Biochemist: The target is a DUF1573 domain-containing protein from Chryseobacterium.

Its sequence is: MKTYICIFFLCLLSCKEEKITNKSRFNLKNSDEIYKKISKIPDNQLTKIEIPEFIDLDTINGDNKTVNITIRNKGNRNLTSLTIKPPCSCNEVSKYDSVMLPNTSQTFSVNMKFDKIGNFYQGITVYGSFYPYIKKIYVEGYRKK

The starting minibinder is: GSKIEEILKLLDEEENIEALADIFHIFSAVLIKEGKKDKEKVEKYIEILKKAKETYIEKIRKENPELAKEMEEVYKEAMKELEEIKNQ

Predicted starting complex, target first:
Amino acid sequence: MKTYICIFFLCLLSCKEEKITNKSRFNLKNSDEIYKKISKIPDNQLTKIEIPEFIDLDTINGDNKTVNITIRNKGNRNLTSLTIKPPCSCNEVSKYDSVMLPNTSQTFSVNMKFDKIGNFYQGITVYGSFYPYIKKIYVEGYRKK
Amino acid sequence: GSKIEEILKLLDEEENIEALADIFHIFSAVLIKEGKKDKEKVEKYIEILKKAKETYIEKIRKENPELAKEMEEVYKEAMKELEEIKNQ
């Protein structure tokens, strides 16, 4: 019984399984590795960043949308340890550089997923060598169909 | 608002317990750094950290007792550092 059910529903659960596997593997044994490093960065090595606080997608159709995000290092020091965490491991993030020279920009994309018709409000978490080490980008809008 | 309030909002919003643990690590480090800048507020930061432990580590414990044990050590180390700052 369970074997056949698992086989038939694997496609429907692919995002769920990938999400669980990715989050478990990423955070299980080394959950504090990146954050330990970031919190130990000396104040004289911190920079300043500019990122959007809100992204309004207005009205969309479909269960996903790729969002482009531009980050700028506004400071005089390298941005290091840049880490983009979408709200779900199923949200694909394009390749990006974890280090940015002063006064440079890069654009990356996140494929946001929406499982319900109606309003949505989701956060993308950004870690890096800026104080206080965390910022969130809120993506909002309405899924019509 | 203050940097501490900013991170408290992120702690309250986070539903993923591994991410919650990561944010708690950073929160503890920020409380210590702010306490070093303004010793008069260290008593307040100690109380904030105590409340954060009761709220967020217990939330982690419900899903991952092993991770909660690790976070208790983070809490203890941070509390020790804040107490040392207070007594200087």

Structural biologist: All structures and effects on binding here are computed predictions, not measurements.

Biochemist: What happens with the binder replacements Glu14Phe, Asn16Tyr and Lys33Arg?

Structural biologist: Glu14 starts in a salt bridge with target Lys136, and Asn16 has no stable partner. Lys33, on helix 2, pairs with target Asp43 and hydrogen-bonds to Tyr133 and the Ile41 backbone. Predicted binding is much weaker. The binder shifts and Tyr16 reaches target Pro87, but positions 14 and 33 both lose their salt bridges, which may explain the drop.

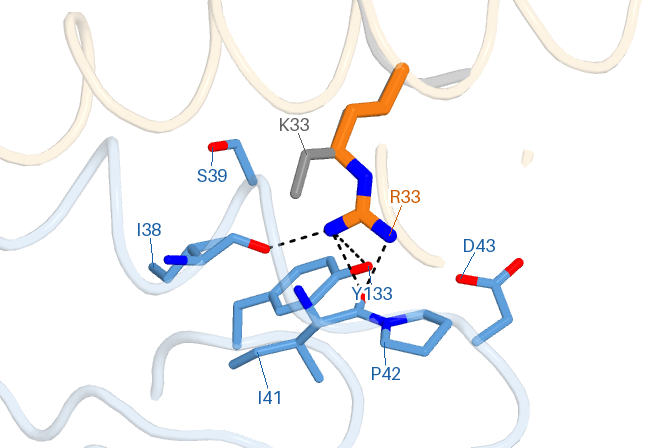
Lys33Arg near target Asp43 and Tyr133, with the old binder overlaid on the new pose (old side chain gray, new orange, target residues blue). These views use one predicted model apiece and draw its polar contacts as dashes; a bond that most other predictions lack is treated as absent in the text.

Biochemist: And His25Ile, Ala29Tyr and Val30Tyr?

Structural biologist: These helix 2 positions rest on the target's Lys36, Ser39 and Tyr131/Tyr133 pair, respectively. Computed binding goes down sharply. The binder cannot be placed reliably, so no contacts show which replacement is responsible.

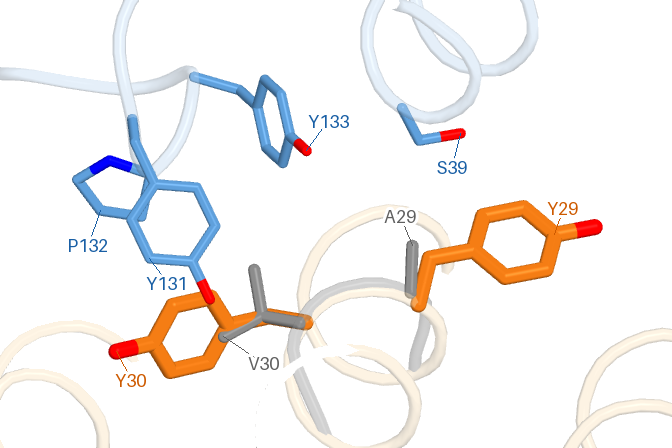
Val30Tyr and Ala29Tyr, overlaid on the earlier pose, near target Ser39, Tyr131 and Tyr133.

Biochemist: What about Glu6Val, Asp22Gln and Val30Met?

Structural biologist: Glu6 grazes target Pro132, Asp22 hydrogen-bonds to target Tyr35, and Val30 meets the tyrosine pair. The modelled interaction gets much weaker, with no dependable arrangement. Position 30 may have little spare room, though neither step changes it alone.

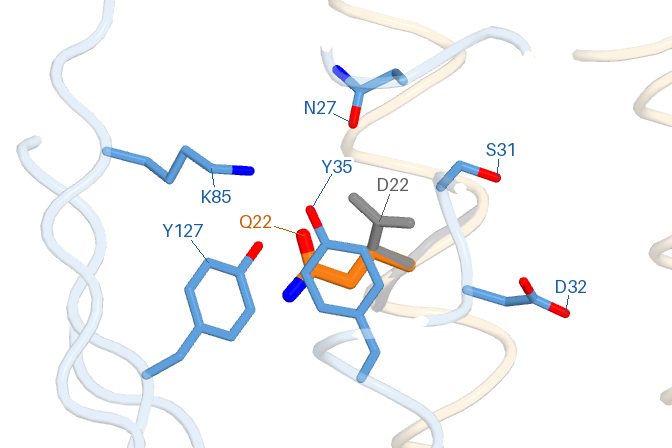
Asp22Gln, overlaid on the earlier pose, near target Asp32 and Tyr35.

Biochemist: How do Glu13Leu, Ile23Arg and Lys33Met fare?

Structural biologist: Glu13, on helix 1, bonds to target Lys136 and Tyr138, Ile23 lies against target Ile134, and Lys33 holds its polar network. Predicted binding is far weaker. The binder sits differently, with Leu13 disengaged, Arg23 pairing with target Glu53 and Met33 making only packing contacts. Removing two paired charges while charging a hydrophobic contact probably undermines the original fit.

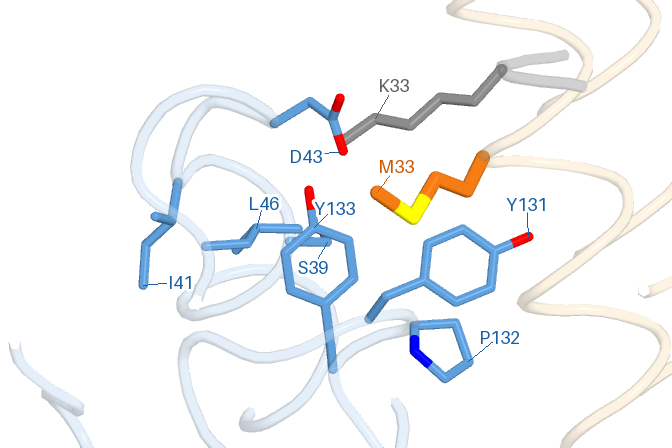
Lys33Met near target Asp43, Tyr131 and Tyr133.

Biochemist: What follows from Glu6Phe, Asn16Ser and Ile26Thr?

Structural biologist: Glu6 and Asn16 make little contact, while Ile26 nestles against target Tyr35 and Tyr133. Computed binding goes down steeply, and the binder's position becomes uncertain. A small, polar threonine may suit those rings poorly, but there are no contacts to confirm it.

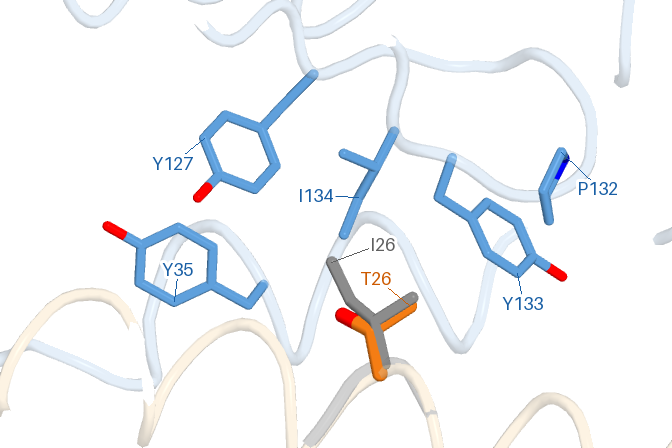
Ile26Thr, overlaid on the earlier pose, near target Tyr35 and Tyr133.

Biochemist: And Lys3Pro, Ile23Phe and Lys33Tyr?

Structural biologist: Lys3 leans on target Tyr131 and Pro132, Ile23 on target Ile134, and Lys33 pairs with target Asp43. The modelled interaction gets weaker. Pro3 keeps the same partners and Phe23 adds target Thr125. Tyr33 hydrogen-bonds to Asp43 but has no charge to offer, and the shifted binder also loses its Glu13 salt bridge. Those missing charge pairs are a plausible cause.

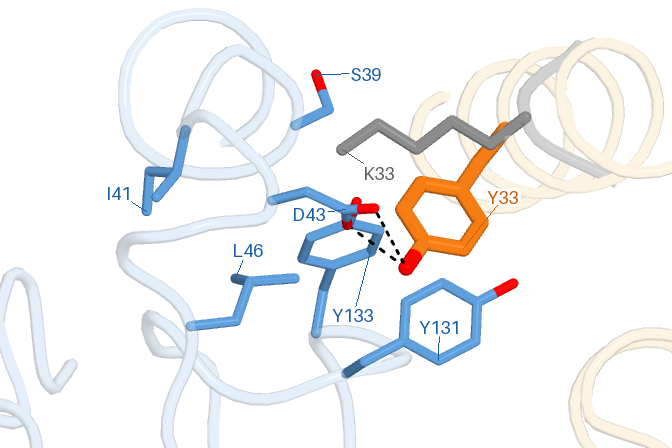
Lys33Tyr near target Asp43 and Tyr131.

Biochemist: What do Glu13Gln, Ala19Trp and Lys37Arg do?

Structural biologist: Glu13 engages target Lys136 and Tyr138, whereas Ala19 and Lys37 only brush target Tyr127 and Tyr131. Predicted binding is weaker. Arg37 pairs with target Asp43, but Gln13 loses its bonds and Trp19 finds no lasting partner. The binder shifts, losing packing at positions 22, 23 and 25, which probably contributes.

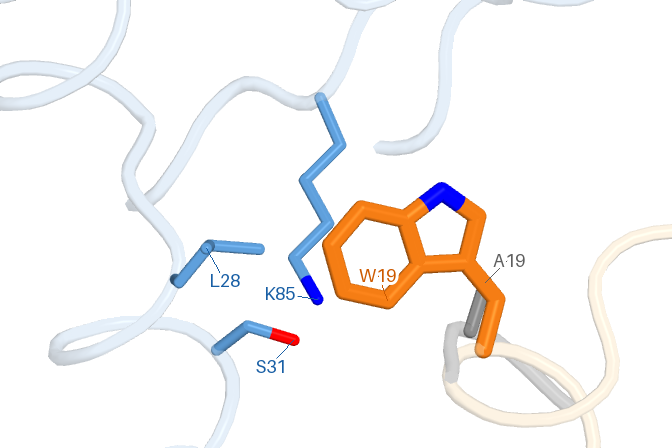
Ala19Trp near target Leu28, Ser31 and Lys85.

Biochemist: What about Lys3Pro, Asp22Gly and Asn64Asp?

Structural biologist: Lys3 touches target Tyr131 and Pro132, Asp22 bonds to target Tyr35, and Asn64 sits in a loop without steady contact. Computed binding goes up, making this the best design so far, and all three replacements carry forward. Pro3 preserves the packing, Gly22 nearly lets go of Tyr35, Asp64 stays free, and binder Glu34 now lies against Tyr131. Proline is often tolerated at the start of a helix, and glycine may relieve crowding, but the contacts do not clearly explain the gain.

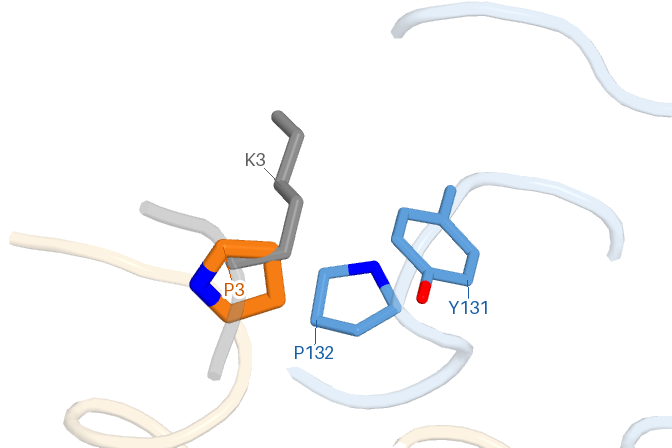
Lys3Pro beside target Tyr131 and Pro132.

Biochemist: From that design, what do Glu6Lys, Lys9Arg and Glu14Lys give?

Structural biologist: The old residues skim the target around Lys135, Lys136 and Tyr138. The modelled interaction gets far weaker, and no trustworthy placement emerges. Turning two acids into lysines beside the target's own lysines could cause repulsion.

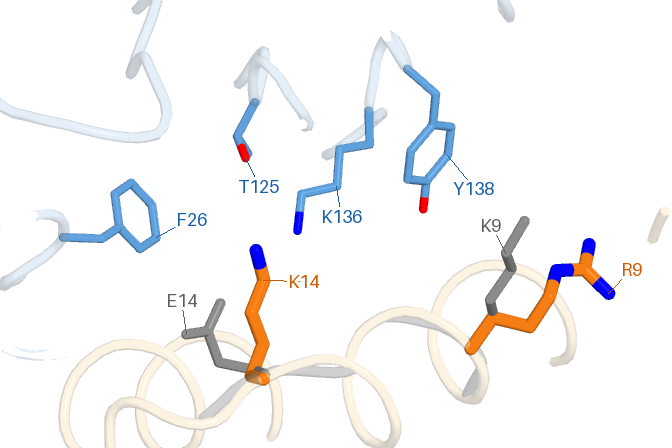
Glu14Lys and Lys9Arg, overlaid on the earlier pose, near target Lys136 and Tyr138.

Biochemist: And Glu6Tyr, Ala29Arg and Val30Leu?

Structural biologist: Glu6 lightly touches target Pro132 and Lys135, Ala29 grazes target Ser39, and Val30 sits against target Tyr131 and Tyr133. Predicted binding is much weaker. Tyr6 bonds to the target's Lys136 backbone and Arg29 rests on Ser39, but the binder moves and Leu30 lacks the Tyr133 contact. This again suggests that larger residues fit poorly at 30.

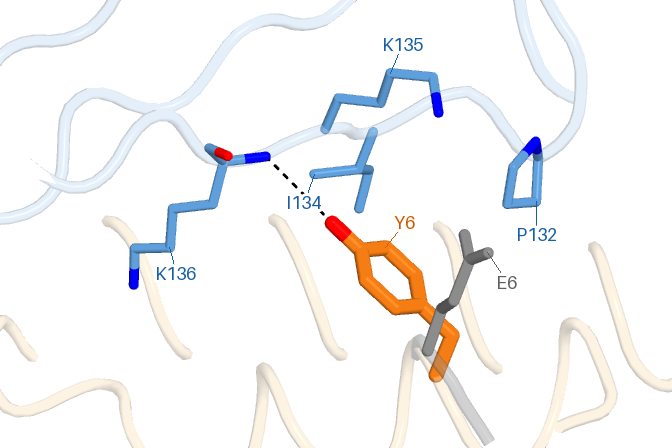
Glu6Tyr near target Pro132, Lys135 and Lys136.

Biochemist: How about Gly22Ala, Ile23Leu and Glu34Asp?

Structural biologist: Gly22 hardly reaches target Tyr35, Ile23 contacts target Ile134, and Glu34 hydrogen-bonds to target Tyr131. Computed binding goes down a long way. Leu23 keeps Ile134, but the binder slides, bringing Ala22 to target Phe26 and breaking Glu13's salt bridge. Asp34 has no steady partner, perhaps because it is a carbon too short.

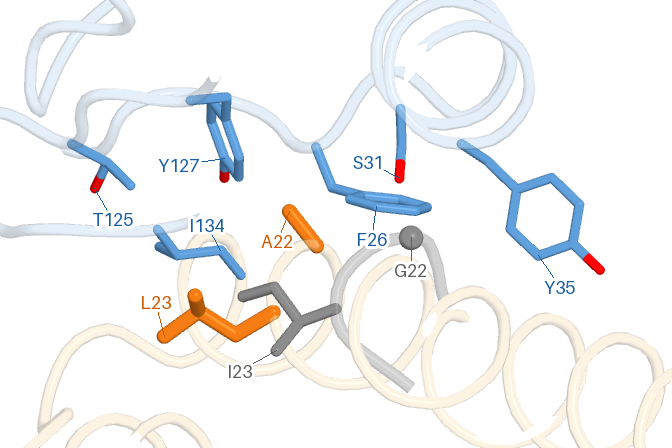
Ile23Leu and Gly22Ala near target Phe26, Tyr35 and Ile134.

Biochemist: What comes of Asn16Leu, Glu18Ile and Ala29Leu?

Structural biologist: Asn16 is unengaged, Glu18 rests on target Leu28, and Ala29 just reaches target Ser39. With these hydrophobic replacements, the modelled interaction gets much weaker. The complex is too uncertain to reveal why.

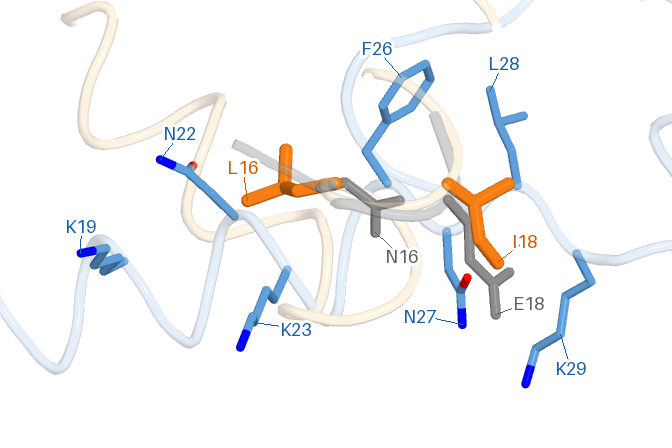
Glu18Ile and Asn16Leu, overlaid on the earlier pose, near target Asn27 and Leu28.

Biochemist: And Glu14Asp, Glu15Lys and Glu34Asp?

Structural biologist: In the binder's loop, Glu14 brushes target Lys136 and Glu15 is free, while Glu34 on helix 2 holds target Tyr131. Predicted binding is far weaker. Asp14 and Lys37 gain salt bridges to target Lys136 and Asp43, yet Asp34 again loses Tyr131, and Ile26 comes off target Tyr35. Glutamate's reach at 34 probably matters, although no step isolates it.

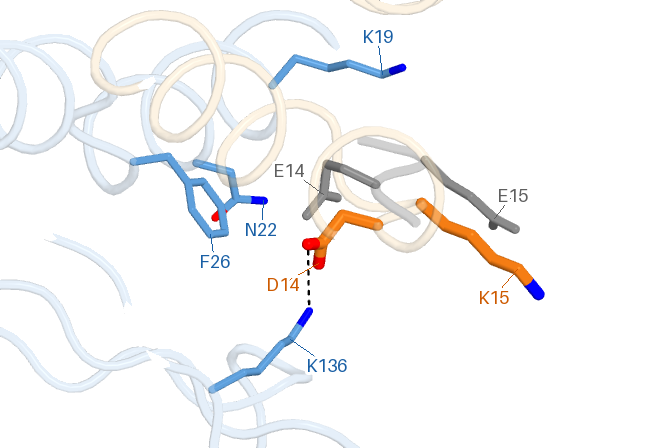
Glu14Asp and Glu15Lys near target Lys19 and Lys136.

Biochemist: What happens with Glu13Pro, Gly22Lys and Lys37Gln?

Structural biologist: Glu13 bonds to target Lys136 and Tyr138, while Gly22 and Lys37 skim target Tyr35 and Tyr131. Computed binding goes down sharply, leaving no reliable picture of the complex. Proline removes the charge and may distort helix 1, and lysine may be too bulky at 22.

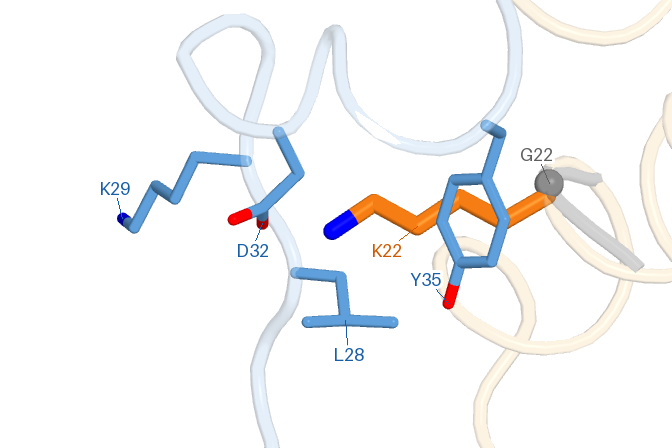
Gly22Lys, overlaid on the earlier pose, near target Asp32 and Tyr35.

Biochemist: How do Ile26Leu, Ala29Tyr and Glu77Lys fare?

Structural biologist: Ile26 lies against target Tyr35, Tyr133 and Ile134, Ala29 grazes target Ser39, and Glu77 on helix 4 has no stable partner. The modelled interaction gets stronger, so all three join the best design so far.

The binder shifts, and Leu26 fits among target Tyr35, Ile38, Tyr127 and Ile134. Tyr29 stretches along the target helix over Tyr35, Lys36 and Ser39, hydrogen-bonding to Asp32. Binder Asn16 also bonds to the target's Pro87 backbone. These gains seem to outweigh the loss of Glu13's salt bridge and the like charges of Lys77 and target Lys36 sitting close together. Ala29Tyr fares badly alongside His25Ile and Val30Tyr, so its surroundings probably matter, and no single replacement can be credited.

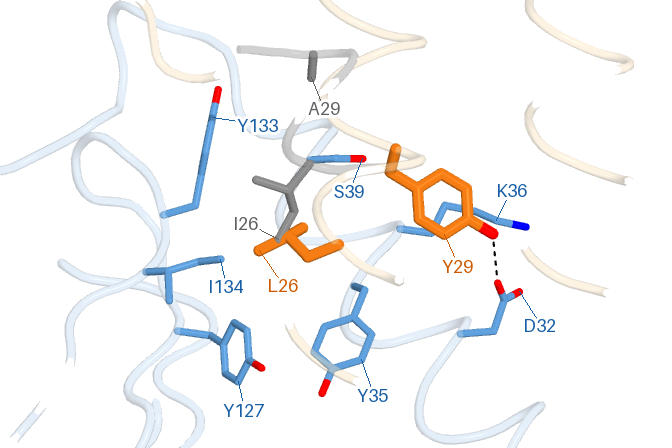
Ile26Leu and Ala29Tyr near target Asp32, Tyr35, Tyr127 and Ile134.

Biochemist: On that background, what about Gly22Ile, Lys33Leu and Lys51Glu?

Structural biologist: Gly22 brushes target Tyr35 and Tyr127, Lys33 still bonds to target Ile41, Asp43 and Tyr133, and Lys51 on helix 3 is unengaged. Predicted binding is much weaker. Leu33 packs but cannot make those bonds. The binder moves, Ile22 meets target Phe26 and Lys85, and Leu26 leaves Tyr35. Both the lost polar anchor and bulk at 22 may contribute.

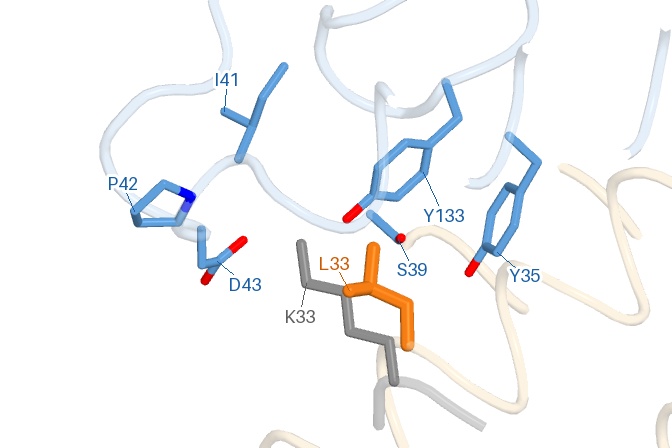
Lys33Leu near target Ser39, Asp43 and Tyr133.

Biochemist: And Leu10Tyr, Asn16Tyr and Leu26Tyr?

Structural biologist: Leu10 touches target Ile134, Asn16 bonds to target Pro87, and Leu26 occupies its hydrophobic cluster. Computed binding goes down greatly, and the binder has no convincing placement. The larger rings may overfill these sites.

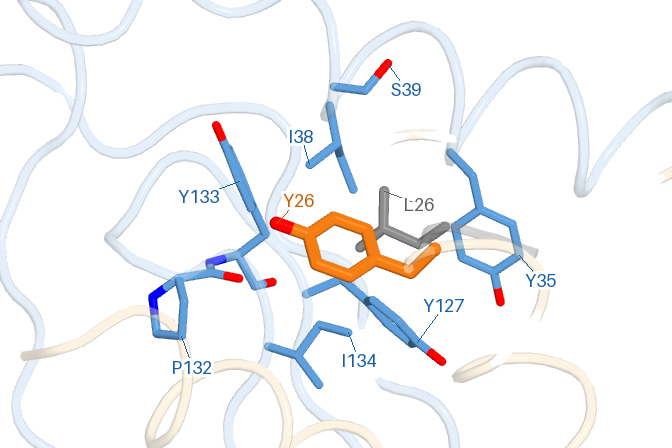
Leu26Tyr, overlaid on the earlier pose, near target Tyr35, Ile38 and Tyr127.

Biochemist: Which design is best overall?

Structural biologist: The one carrying Lys3Pro, Asp22Gly, Ile26Leu, Ala29Tyr, Asn64Asp and Glu77Lys, whose predicted binding is much stronger than the starting design's.

Its sequence is: GSPIEEILKLLDEEENIEALAGIFHLFSYVLIKEGKKDKEKVEKYIEILKKAKETYIEKIRKEDPELAKEMEEVYKKAMKELEEIKNQ

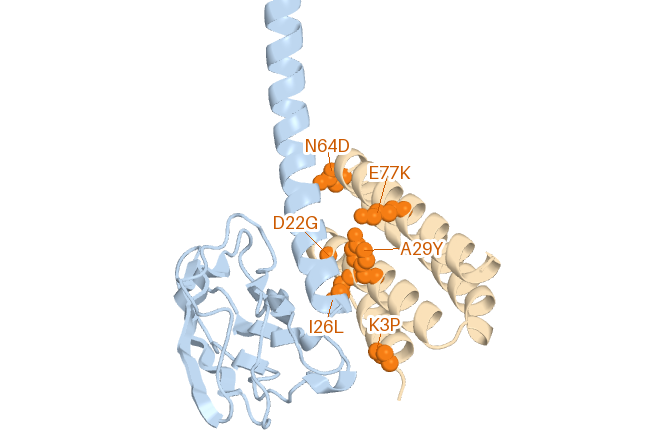
The final complex, with the target pale blue, the binder pale orange and side chains that differ from the start as orange spheres.

Biochemist: So what does this target want from a binder?

Structural biologist: The predictions favor a hydrophobic center of moderately sized side chains. Binder Ile7, Leu10, Ile23 and Leu26 gather around target Ile134, with Val30 on target Tyr133 and Pro3 on target Tyr131. Beside them, the rings of binder His25 and Tyr29 cover target Tyr35 and hydrogen-bond to target Asp32.

Around that center, they favor matched polar groups: lysine at 33 for the target's Asp43, Tyr133 and Ile41 backbone, an acid at 14 for target Lys136, and asparagine at 16 for the target's Pro87 backbone. They also favor keeping glycine at 22 and glutamate at 34, though neither is a main contact in the final complex.

They disfavor replacing Lys33, enlarging Val30, putting threonine or tyrosine at 26, and adding positive charge near target Lys135 and Lys136. Because the replacements always come in groups, each single-position preference remains an inference.